# Designing a minibinder for a DSP-PTPase phosphatase fused to NAD+ kinase domain-containing protein

The target is the DSP-PTPase phosphatase fused to NAD+ kinase domain-containing protein from Pseudomonadales.

Target sequence: MNTLDKIREMIGLTDLRFFNSASTTRTSLGFVKSLFRNGEDSAAIERDGLQGIFNYHPISEQIVTSGQPSPGHFPLIRAAGFTTVINLAPHGAENALPNEAELVQQQGMQYLHIPVAFDNPTEADFKRFCDAIDAAKQEKIFVHCAANMRVSAFIFRYRTQVLREDANTAQRDLHTLWKPFGVWAEFIAKA

Starting binder sequence: MFTMRKLFERVYDSLNGGSPKEAAEDILDFLQEYLEENKGKELSSDEIQDLAIIINAIQVLEDKQ

Structure prediction before any mutation:
Amino acid sequence: MNTLDKIREMIGLTDLRFFNSASTTRTSLGFVKSLFRNGEDSAAIERDGLQGIFNYHPISEQIVTSGQPSPGHFPLIRAAGFTTVINLAPHGAENALPNEAELVQQQGMQYLHIPVAFDNPTEADFKRFCDAIDAAKQEKIFVHCAANMRVSAFIFRYRTQVLREDANTAQRDLHTLWKPFGVWAEFIAKA
Amino acid sequence: MFTMRKLFERVYDSLNGGSPKEAAEDILDFLQEYLEENKGKELSSDEIQDLAIIINAIQVLEDKQ
């Protein structure tokens, strides 16, 4: 057994090899690159807009998703009409912003932090997420985590289980970002 | 101390290097160094995601060979 297989077993990711995909690769490499970009400057953020946010992915008129925004993105999120930002990343994520709640609230938006453990997404986490979307009614919601892995899986379940959308349509959006593995394959299958 | 941030820095540098084979070998070596230095410590949820990302990068580079 090679060293990589031993490491996968140690951290509970024995099926990672089985779900390796182009989108999972792009998201993984994109995350690494996102950690070492030059500091944000307002000219670059203004030029690229919201679509420059790491792993930005719109879902509907109401819901847009992404990986971790930079501080300078929050004014753009507000200007685009969003009133709520939901963050599913724990505080310990490598690209987390220490004062994100303050950055969001300074723009007049509501900030909701639902930290989801990457190795243990729970039904309680999912209920909190669904309740947050329902509380926003028709207002626009910006939902992010570290890389849009957690969020895209939560959105998949919301679309298939709550909105009762066609699973193939929801799957195409999910698989644009990654192919869930391990506990995440189980989490999305419960839909 | 060999932190997760330092590990990602080494991964990033290897990905910008030359061949996929060399990058995969280097990243695996760095990963093994990290795990040995942090042996006995509990892995946080964030660290598990980070390690999954790094393992996937190695696998992709190995598959290109």
């Amino acid at each position: 057994m090679n060293t990589l297989d031993k490491i996968r077993e140690m951290i509970g990711l024995t099926d990672l090899r089985f779900f390796n995909s182009a989108s999972t690769t792009r998201t993984s490499l994109g995350f690494v690159k996102s950690l070492f970009r030059n500091g944000e400057d307002s000219a670059a953020i203004e030029r690229d807009g919201l679509q420059g946010i790491f792993n930005y992915h719109p879902i509907s008129e109401q819901i847009v998703t992404s990986g971790q925004p930079s501080p300078g993105h929050f004014p753009l999120i507000r200007a685009a009409g969003f009133t709520t930002v939901i963050n599913l990343a724990p505080h310990g994520a490598e690209n987390a912003l220490p004062n994100e709640a303050e950055l969001v609230q300074q723009q007049g938006m509501q900030y909701l932090h639902i930290p989801v453990a990457f190795d243990n997404p729970t039904e309680a986490d999912f209920k909190r997420f669904c309740d947050a979307i329902d509380a926003a009614k028709q207002e626009k919601i910006f939902v992010h985590c570290a890389a849009n892995m957690r969020v895209s899986a939560f959105i998949f379940r919301y679309r298939t289980q709550v909105l009762r959308e066609d699973a193939n349509t929801a799957q195409r959006d999910l698989h644009t970002l990654w192919k869930p593995f391990g506990v995440w394959a189980e989490f999305i299958a419960k839909a | 101390m060999f932190t997760m941030r330092k590990l990602f820095e080494r991964v990033y540098d290897s990905l910008n290097g030359g061949s996929p084979k060399e990058a995969a070998e280097d990243i695996l070596d760095f990963l093994q160094e990290y795990l040995e230095e942090n042996k006995g410590k509990e892995l946080s949820s964030d660290e598990i995601q980070d390690l999954a990302i790094i393992i996937n990068a190695i696998q992709v580079l190995e598959d290109k060979q």

The structures and binding effects described here are plausible, but all of them are computed and none has been measured.

## Val32 to Phe36, and the loop at Gly92

What happens in trial 1, Y12E/D50S? In the starting design, binder Tyr12 on helix 1 packs against target Val32, Lys33 and Phe36. Binder Asp50 on helix 3 sits near target Glu94, which has the same charge.

Prediction: the pair is far inferior by the score, and the starting design stays the working design. The model gives the variant no reliable placement, so no new contacts can be read. A likely factor is that Glu12 puts a charge where an aromatic ring had covered Val32 and Phe36, but the effect of D50S cannot be separated.

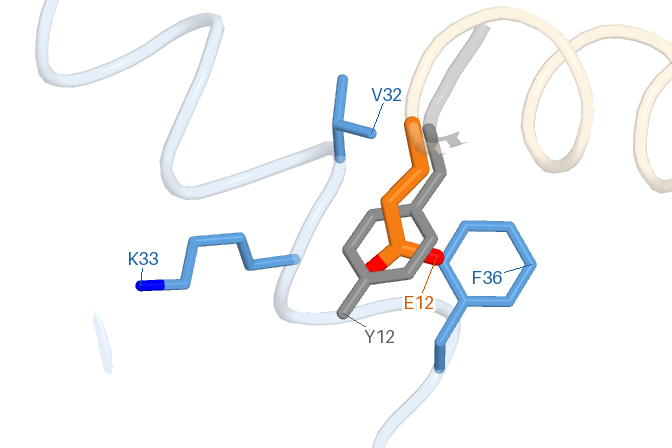
Close-up of Y12E, old side chain gray and new one orange, with target Val32, Lys33 and Phe36 in blue. Each close-up shows one of several predicted models, with close polar atoms joined by dashes; the text counts only contacts that most of the models share.

What does trial 2, L35Q/D46Y, do? Binder Leu35 on helix 2 packs on target Ile7 and Met10. Binder Asp46, on helix 3, packs on Pro90, Gly92 and Ala93, hydrogen-bonds to the backbone of Gly92 and Ala93, and forms a salt bridge with Arg150.

Prediction: binding is strongly impaired, and the working design is unchanged. Again the variant has no trustworthy pose. The pair swaps a greasy side chain for a polar one and an acid for a neutral ring; either could plausibly hurt, and the trial does not say which does.

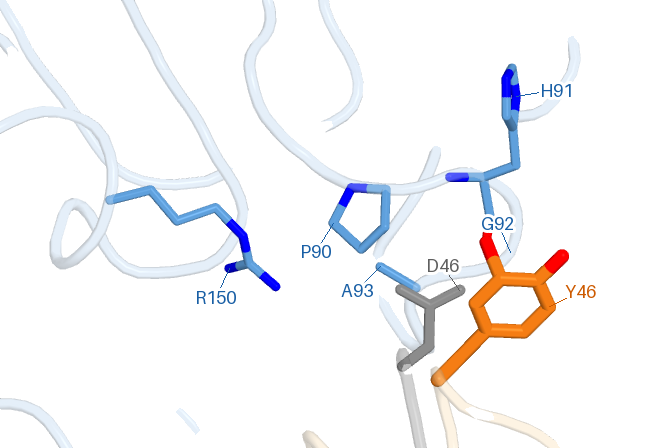
Close-up of D46Y beside target Pro90, His91, Gly92, Ala93 and Arg150.

## Phe118, Arg150 and Glu94

Can trial 3, Q49F/I58L, change the middle and end of helix 3? Binder Gln49 packs on target Phe118 and hydrogen-bonds to Arg150, while binder Ile58 packs on Leu4.

Prediction: a large gain. The variant becomes the working design, and both edits are carried forward. Phe49 now packs on Phe31, Phe118 and Ala146, whereas Leu58 has no steady contact. Asp46 loses its contact with Pro90 and its hydrogen bonds to the loop backbone, so the improvement comes despite a cost. The new aromatic packing is the likeliest reason, though the two edits are not tested apart.

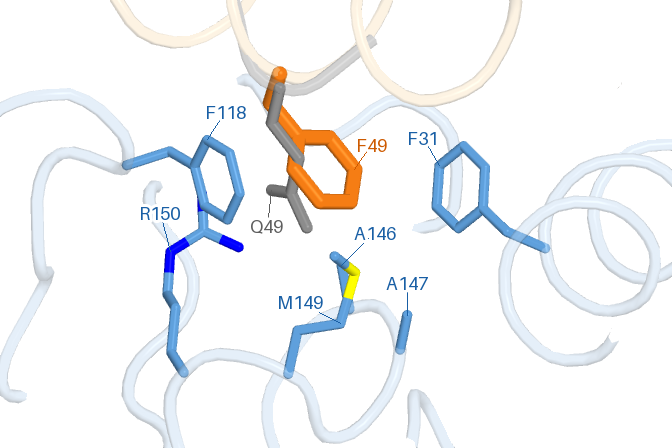
Close-up of Q49F with target Phe31, Phe118, Ala146, Ala147, Met149 and Arg150.

How does trial 4, R5Q/E9M, fare on helix 1? In the working design, binder Arg5 hydrogen-bonds to the backbone of target Leu35 and Glu94 and forms a salt bridge with Glu94. Binder Glu9 packs on Phe36.

Prediction: the pair ranks far worse, and the working design stands. No dependable pose emerges. Gln5 is neutral and cannot keep the salt bridge with Glu94, which may contribute, but the share owed to E9M is unknown.

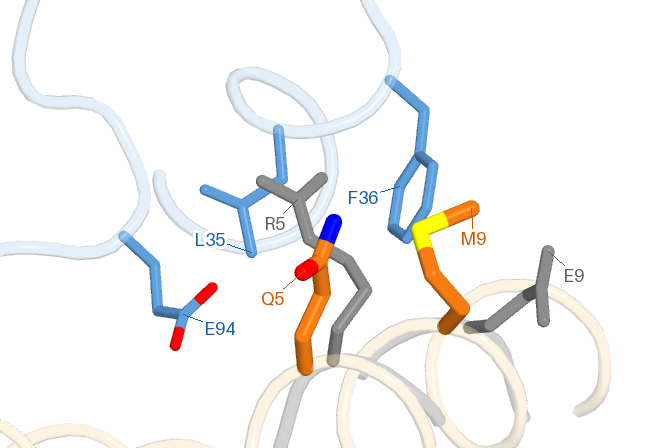
Close-up of R5Q and E9M, laid onto the earlier design's pose, near target Leu35, Phe36 and Glu94.

## Ile11, Leu29 and their surroundings

What does trial 5, L43I/A57I, bring? Binder Leu43, in the loop before helix 3, has no steady contact with the target. Binder Ala57, on helix 3, only grazes target Ser28 and Leu29.

Prediction: binding is greatly improved, and both edits enter the working design. Ile43 packs on Ile11, and Ile57 packs on Ser28 and Leu29. Val11 loses its packing on Val32, while Met4, Gln32 and Ile55 gain contacts with Glu94, Thr3 and Leu4. The larger greasy side chain at 57 probably covers more of the surface, but credit stays shared between the edits.

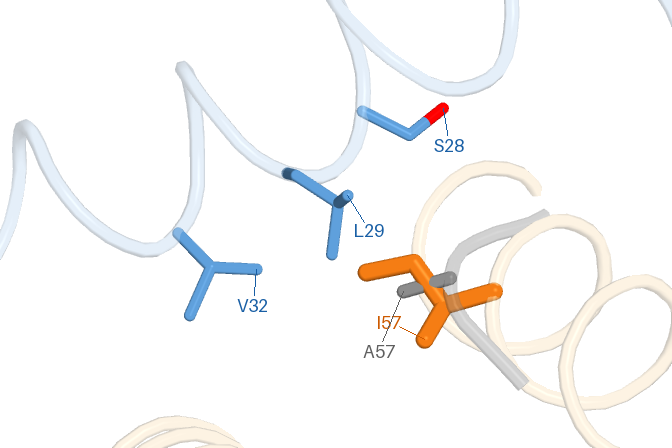
Close-up of A57I with target Ser28, Leu29 and Val32.

Does trial 6, E9K/D46E, matter? Binder Glu9 packs on target Phe36, and binder Asp46 on Pro90 and Gly92.

Prediction: binding is essentially unchanged, and the working design is kept. Lys9 still packs on Phe36. Glu46 still packs on Pro90 and Gly92 and adds a salt bridge with Arg150, as its negative charge allows. That extra contact brings no clear predicted benefit.

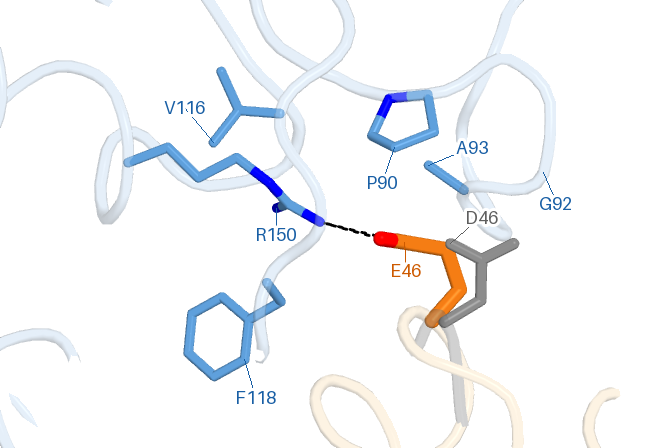
Close-up of D46E with target Pro90, Gly92, Ala93, Val116, Phe118 and Arg150.

What if helix 1 becomes more polar, as in trial 7, V11S/L15D? Binder Val11 makes only slight contact with target Val32, and binder Leu15 packs on Leu29.

Prediction: a large loss, leaving the working design in place. The model cannot settle the variant on the target. Asp15 would set a charge against greasy Leu29, a plausible cause, although V11S changes at the same time.

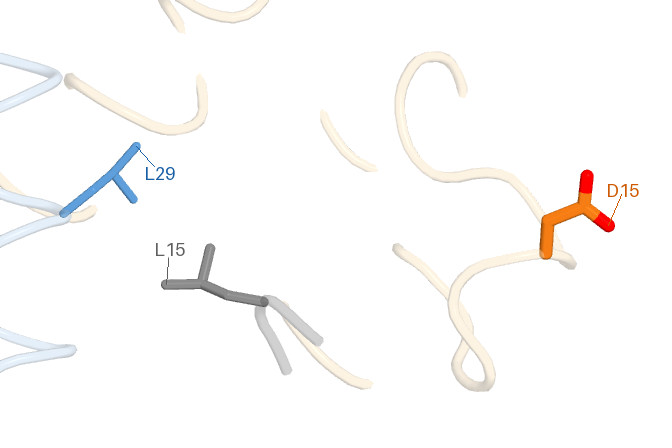
Close-up of L15D, laid onto the earlier design's pose, with target Leu29.

How much of the ring at position 8 is needed? Trial 8 is F8L/E9K. Binder Phe8 packs on target Phe31, Val32, Leu35, Phe36 and Glu94, and Glu9 packs on Phe36.

Prediction: the variant ranks about level, so the working design stays. Leu8 keeps Leu35, Phe36 and Glu94 but loses Phe31 and Val32, and Met4 lets go of Glu94. Lys9 still packs on Phe36. Leu8 is smaller but remains greasy, which may be why so little changes.

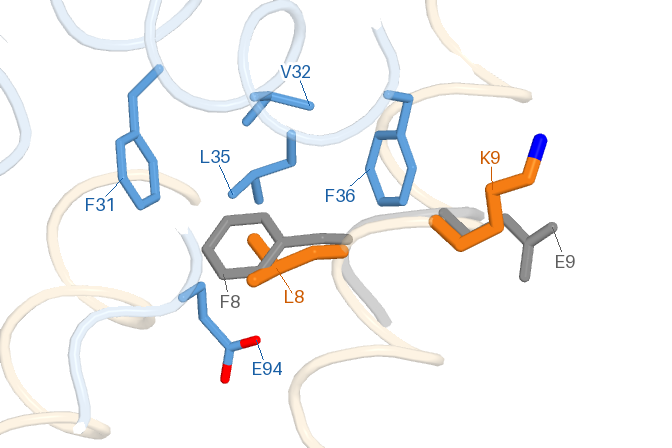
Close-up of F8L and E9K with target Phe31, Val32, Leu35, Phe36 and Glu94.

Is the shape of the side chains near Ile11 critical? Trial 9 is I43M/L51M; binder Ile43 and Leu51 both pack on target Ile11.

Prediction: no real difference, and the working design holds. Both methionines pack on Ile7 instead. One greasy side chain replaces another at each position, which fits the flat result.

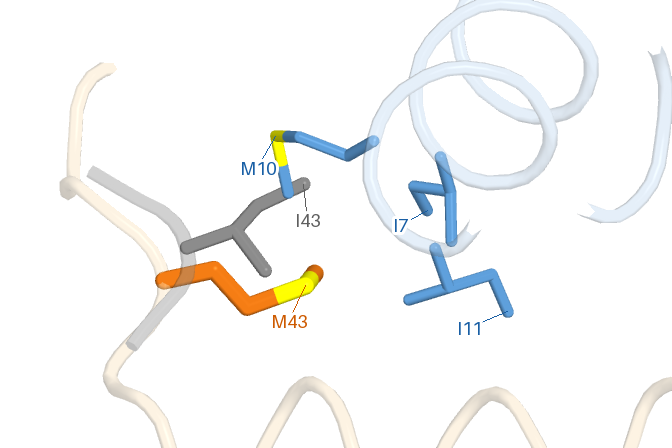
Close-up of I43M with target Ile7, Met10 and Ile11.

## Ile7, Phe118 and Arg8

What does trial 10, L31F/F49R, do? Binder Leu31 on helix 2 packs on target Ile7, and binder Phe49 packs on Phe31, Phe118, Ala146 and Met149.

Prediction: the pair is far inferior by the score, and the working design remains. Its pose is too uncertain to read. Arg49 would place a positive charge among mostly greasy neighbors and near Arg150, a likely problem, but L31F may also contribute.

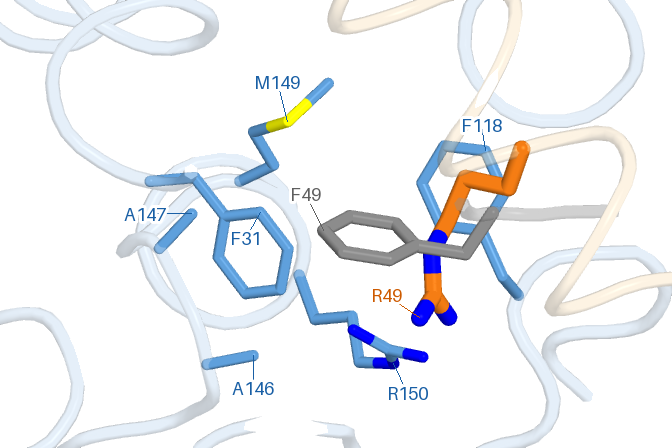
Close-up of F49R, laid onto the earlier design's pose, with target Phe31, Phe118, Ala146, Ala147, Met149 and Arg150.

Does trial 11, E9W/Q59D, suit the two ends of the interface? Binder Glu9 packs on target Phe36, and binder Gln59 hydrogen-bonds to Arg8.

Prediction: binding is severely reduced, and the working design is retained. There is no firm pose to examine. Asp59 has a charge opposite to that of Arg8, so simple charge matching does not explain the loss, and the contacts leave the cause open.

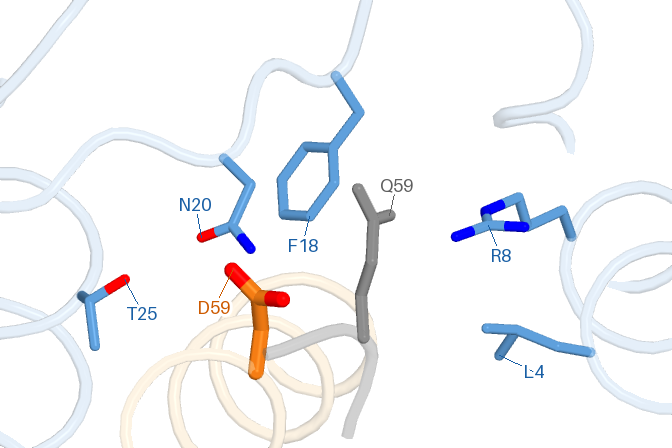
Close-up of Q59D, laid onto the earlier design's pose, with target Leu4, Arg8, Phe18, Asn20 and Thr25.

What about trial 12, I55T/N56M? On helix 3, binder Ile55 packs on target Leu4 and Ile11, while binder Asn56 packs on Ser28 and hydrogen-bonds to it.

Prediction: a large loss, so nothing is carried forward. The variant is not confidently docked. Met56 cannot replace the side-chain hydrogen bond, and Thr55 is more polar than isoleucine; either may matter.

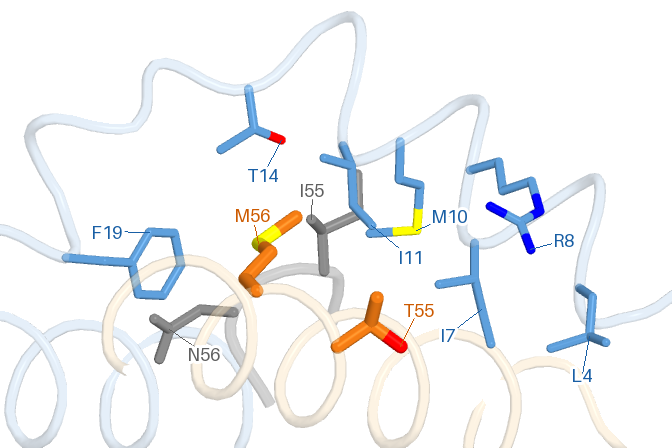
Close-up of N56M and I55T with target Leu4, Ile7, Arg8, Met10, Ile11, Thr14 and Phe19.

Would gentler, greasy replacements do? Trial 13 is L31F/I55V, at binder Leu31, which packs on target Ile7, and Ile55, which packs on Leu4 and Ile11.

Prediction: the variant ranks far worse, and the working design stands. Once more, the model offers no secure pose. Both new residues are greasy, so polarity is not the issue; a poor fit in size is possible, but unproven.

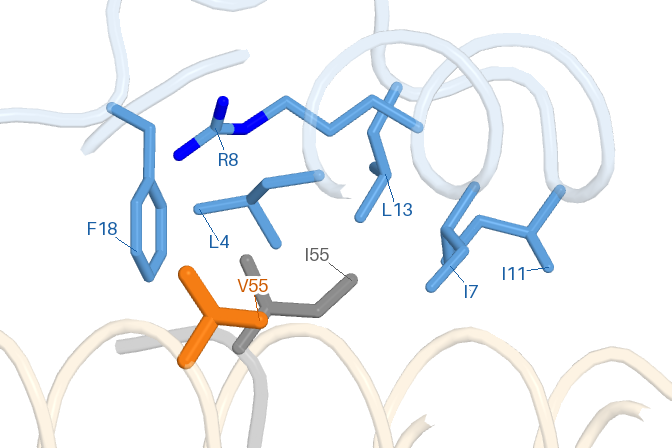
Close-up of I55V, laid onto the earlier design's pose, with target Leu4, Ile7, Arg8, Ile11, Leu13 and Phe18.

## Glu94 and Phe31

Can removing a like charge help? Trial 14 is D50Y/V60Q. Binder Asp50 lies near target Glu94, and binder Val60 packs on Thr25.

Prediction: a plain loss, and the working design is kept. Tyr50 packs on Phe31 and Glu94 and hydrogen-bonds to the backbone of Glu94, while Gln60 still packs on Thr25. Met4 and Phe8 lose Glu94, however, and Asp46 loses Gly92. Those losses may outweigh the gains, though the contacts do not settle it.

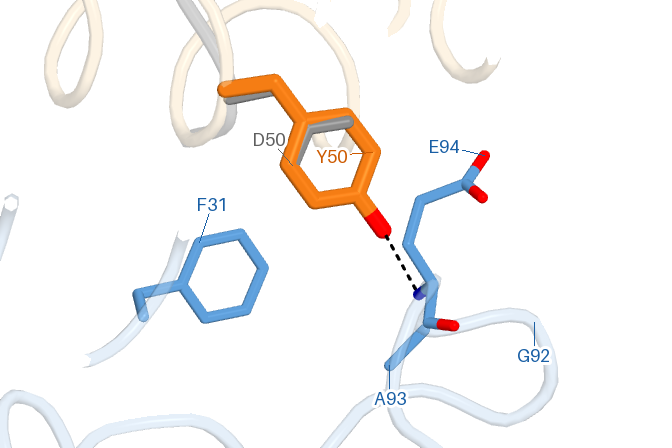
Close-up of D50Y with target Phe31, Gly92, Ala93 and Glu94.

What follows from trial 15, F8S/A52E? Binder Phe8 packs on target Phe31, Val32, Leu35, Phe36 and Glu94, and binder Ala52 packs on Phe181.

Prediction: binding is heavily impaired, and the working design does not change. Ser8 keeps only Phe36 and gains a hydrogen bond to Glu94. Glu52 reaches Leu13, Phe118 and Phe181. Losing the large greasy side chain at 8 is a likely cause, but A52E could share the blame.

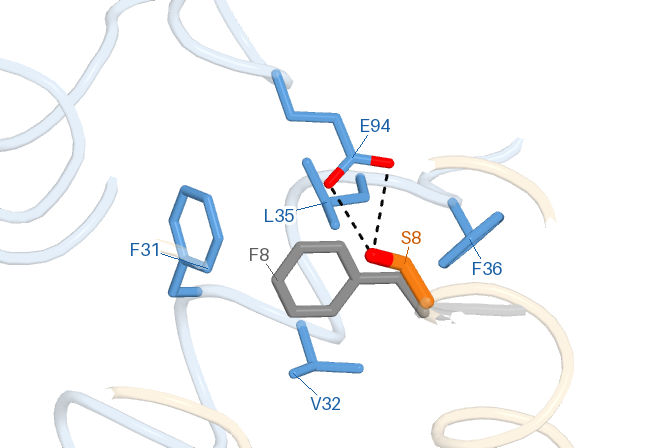
Close-up of F8S with target Phe31, Val32, Leu35, Phe36 and Glu94.

## The best design

The overall best is the working design from trial 5: the starting sequence with Q49F, I58L, L43I and A57I. It is predicted to be far superior to the start.

Final binder sequence: MFTMRKLFERVYDSLNGGSPKEAAEDILDFLQEYLEENKGKEISSDEIFDLAIIINILQVLEDKQ

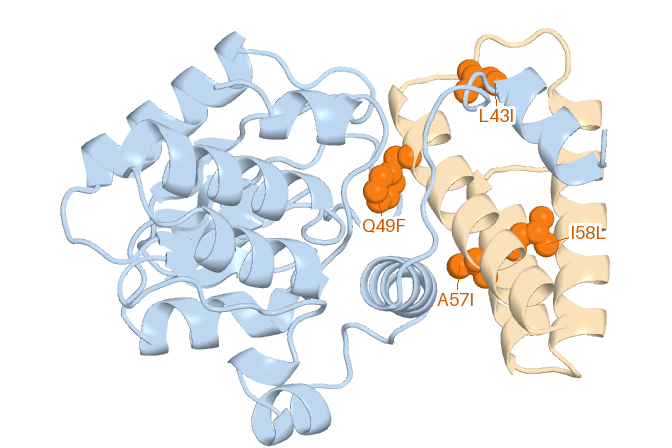
The whole final complex, target pale blue and binder pale orange, with the side chains that differ from the start shown as orange spheres.

## What this target wants from a binder

Which positions carry the interface? The predictions favor greasy cover from helix 1 at 8, 12 and 15 over target Leu29 to Phe36. At 8, leucine is tolerated, but serine appears in a losing pair. On helix 3, they favor phenylalanine at 49 against Phe31 and Phe118, and isoleucine at 57 against Ser28 and Leu29, though each arrives with a second edit.

Where is there freedom? Positions 43 and 51 accept methionine, and 9 accepts lysine. An acid suits 46 beside Gly92 and Arg150, whether aspartate or glutamate.

What is best avoided? The predictions disfavor charge at 12, 15 and 49, and changes to Leu31, Ile55 or Asn56, always with the doubt that paired edits leave. Keeping Arg5 near Glu94 also looks prudent. Nor is a like charge always worth removing: both replacements of Asp50 sit in losing pairs.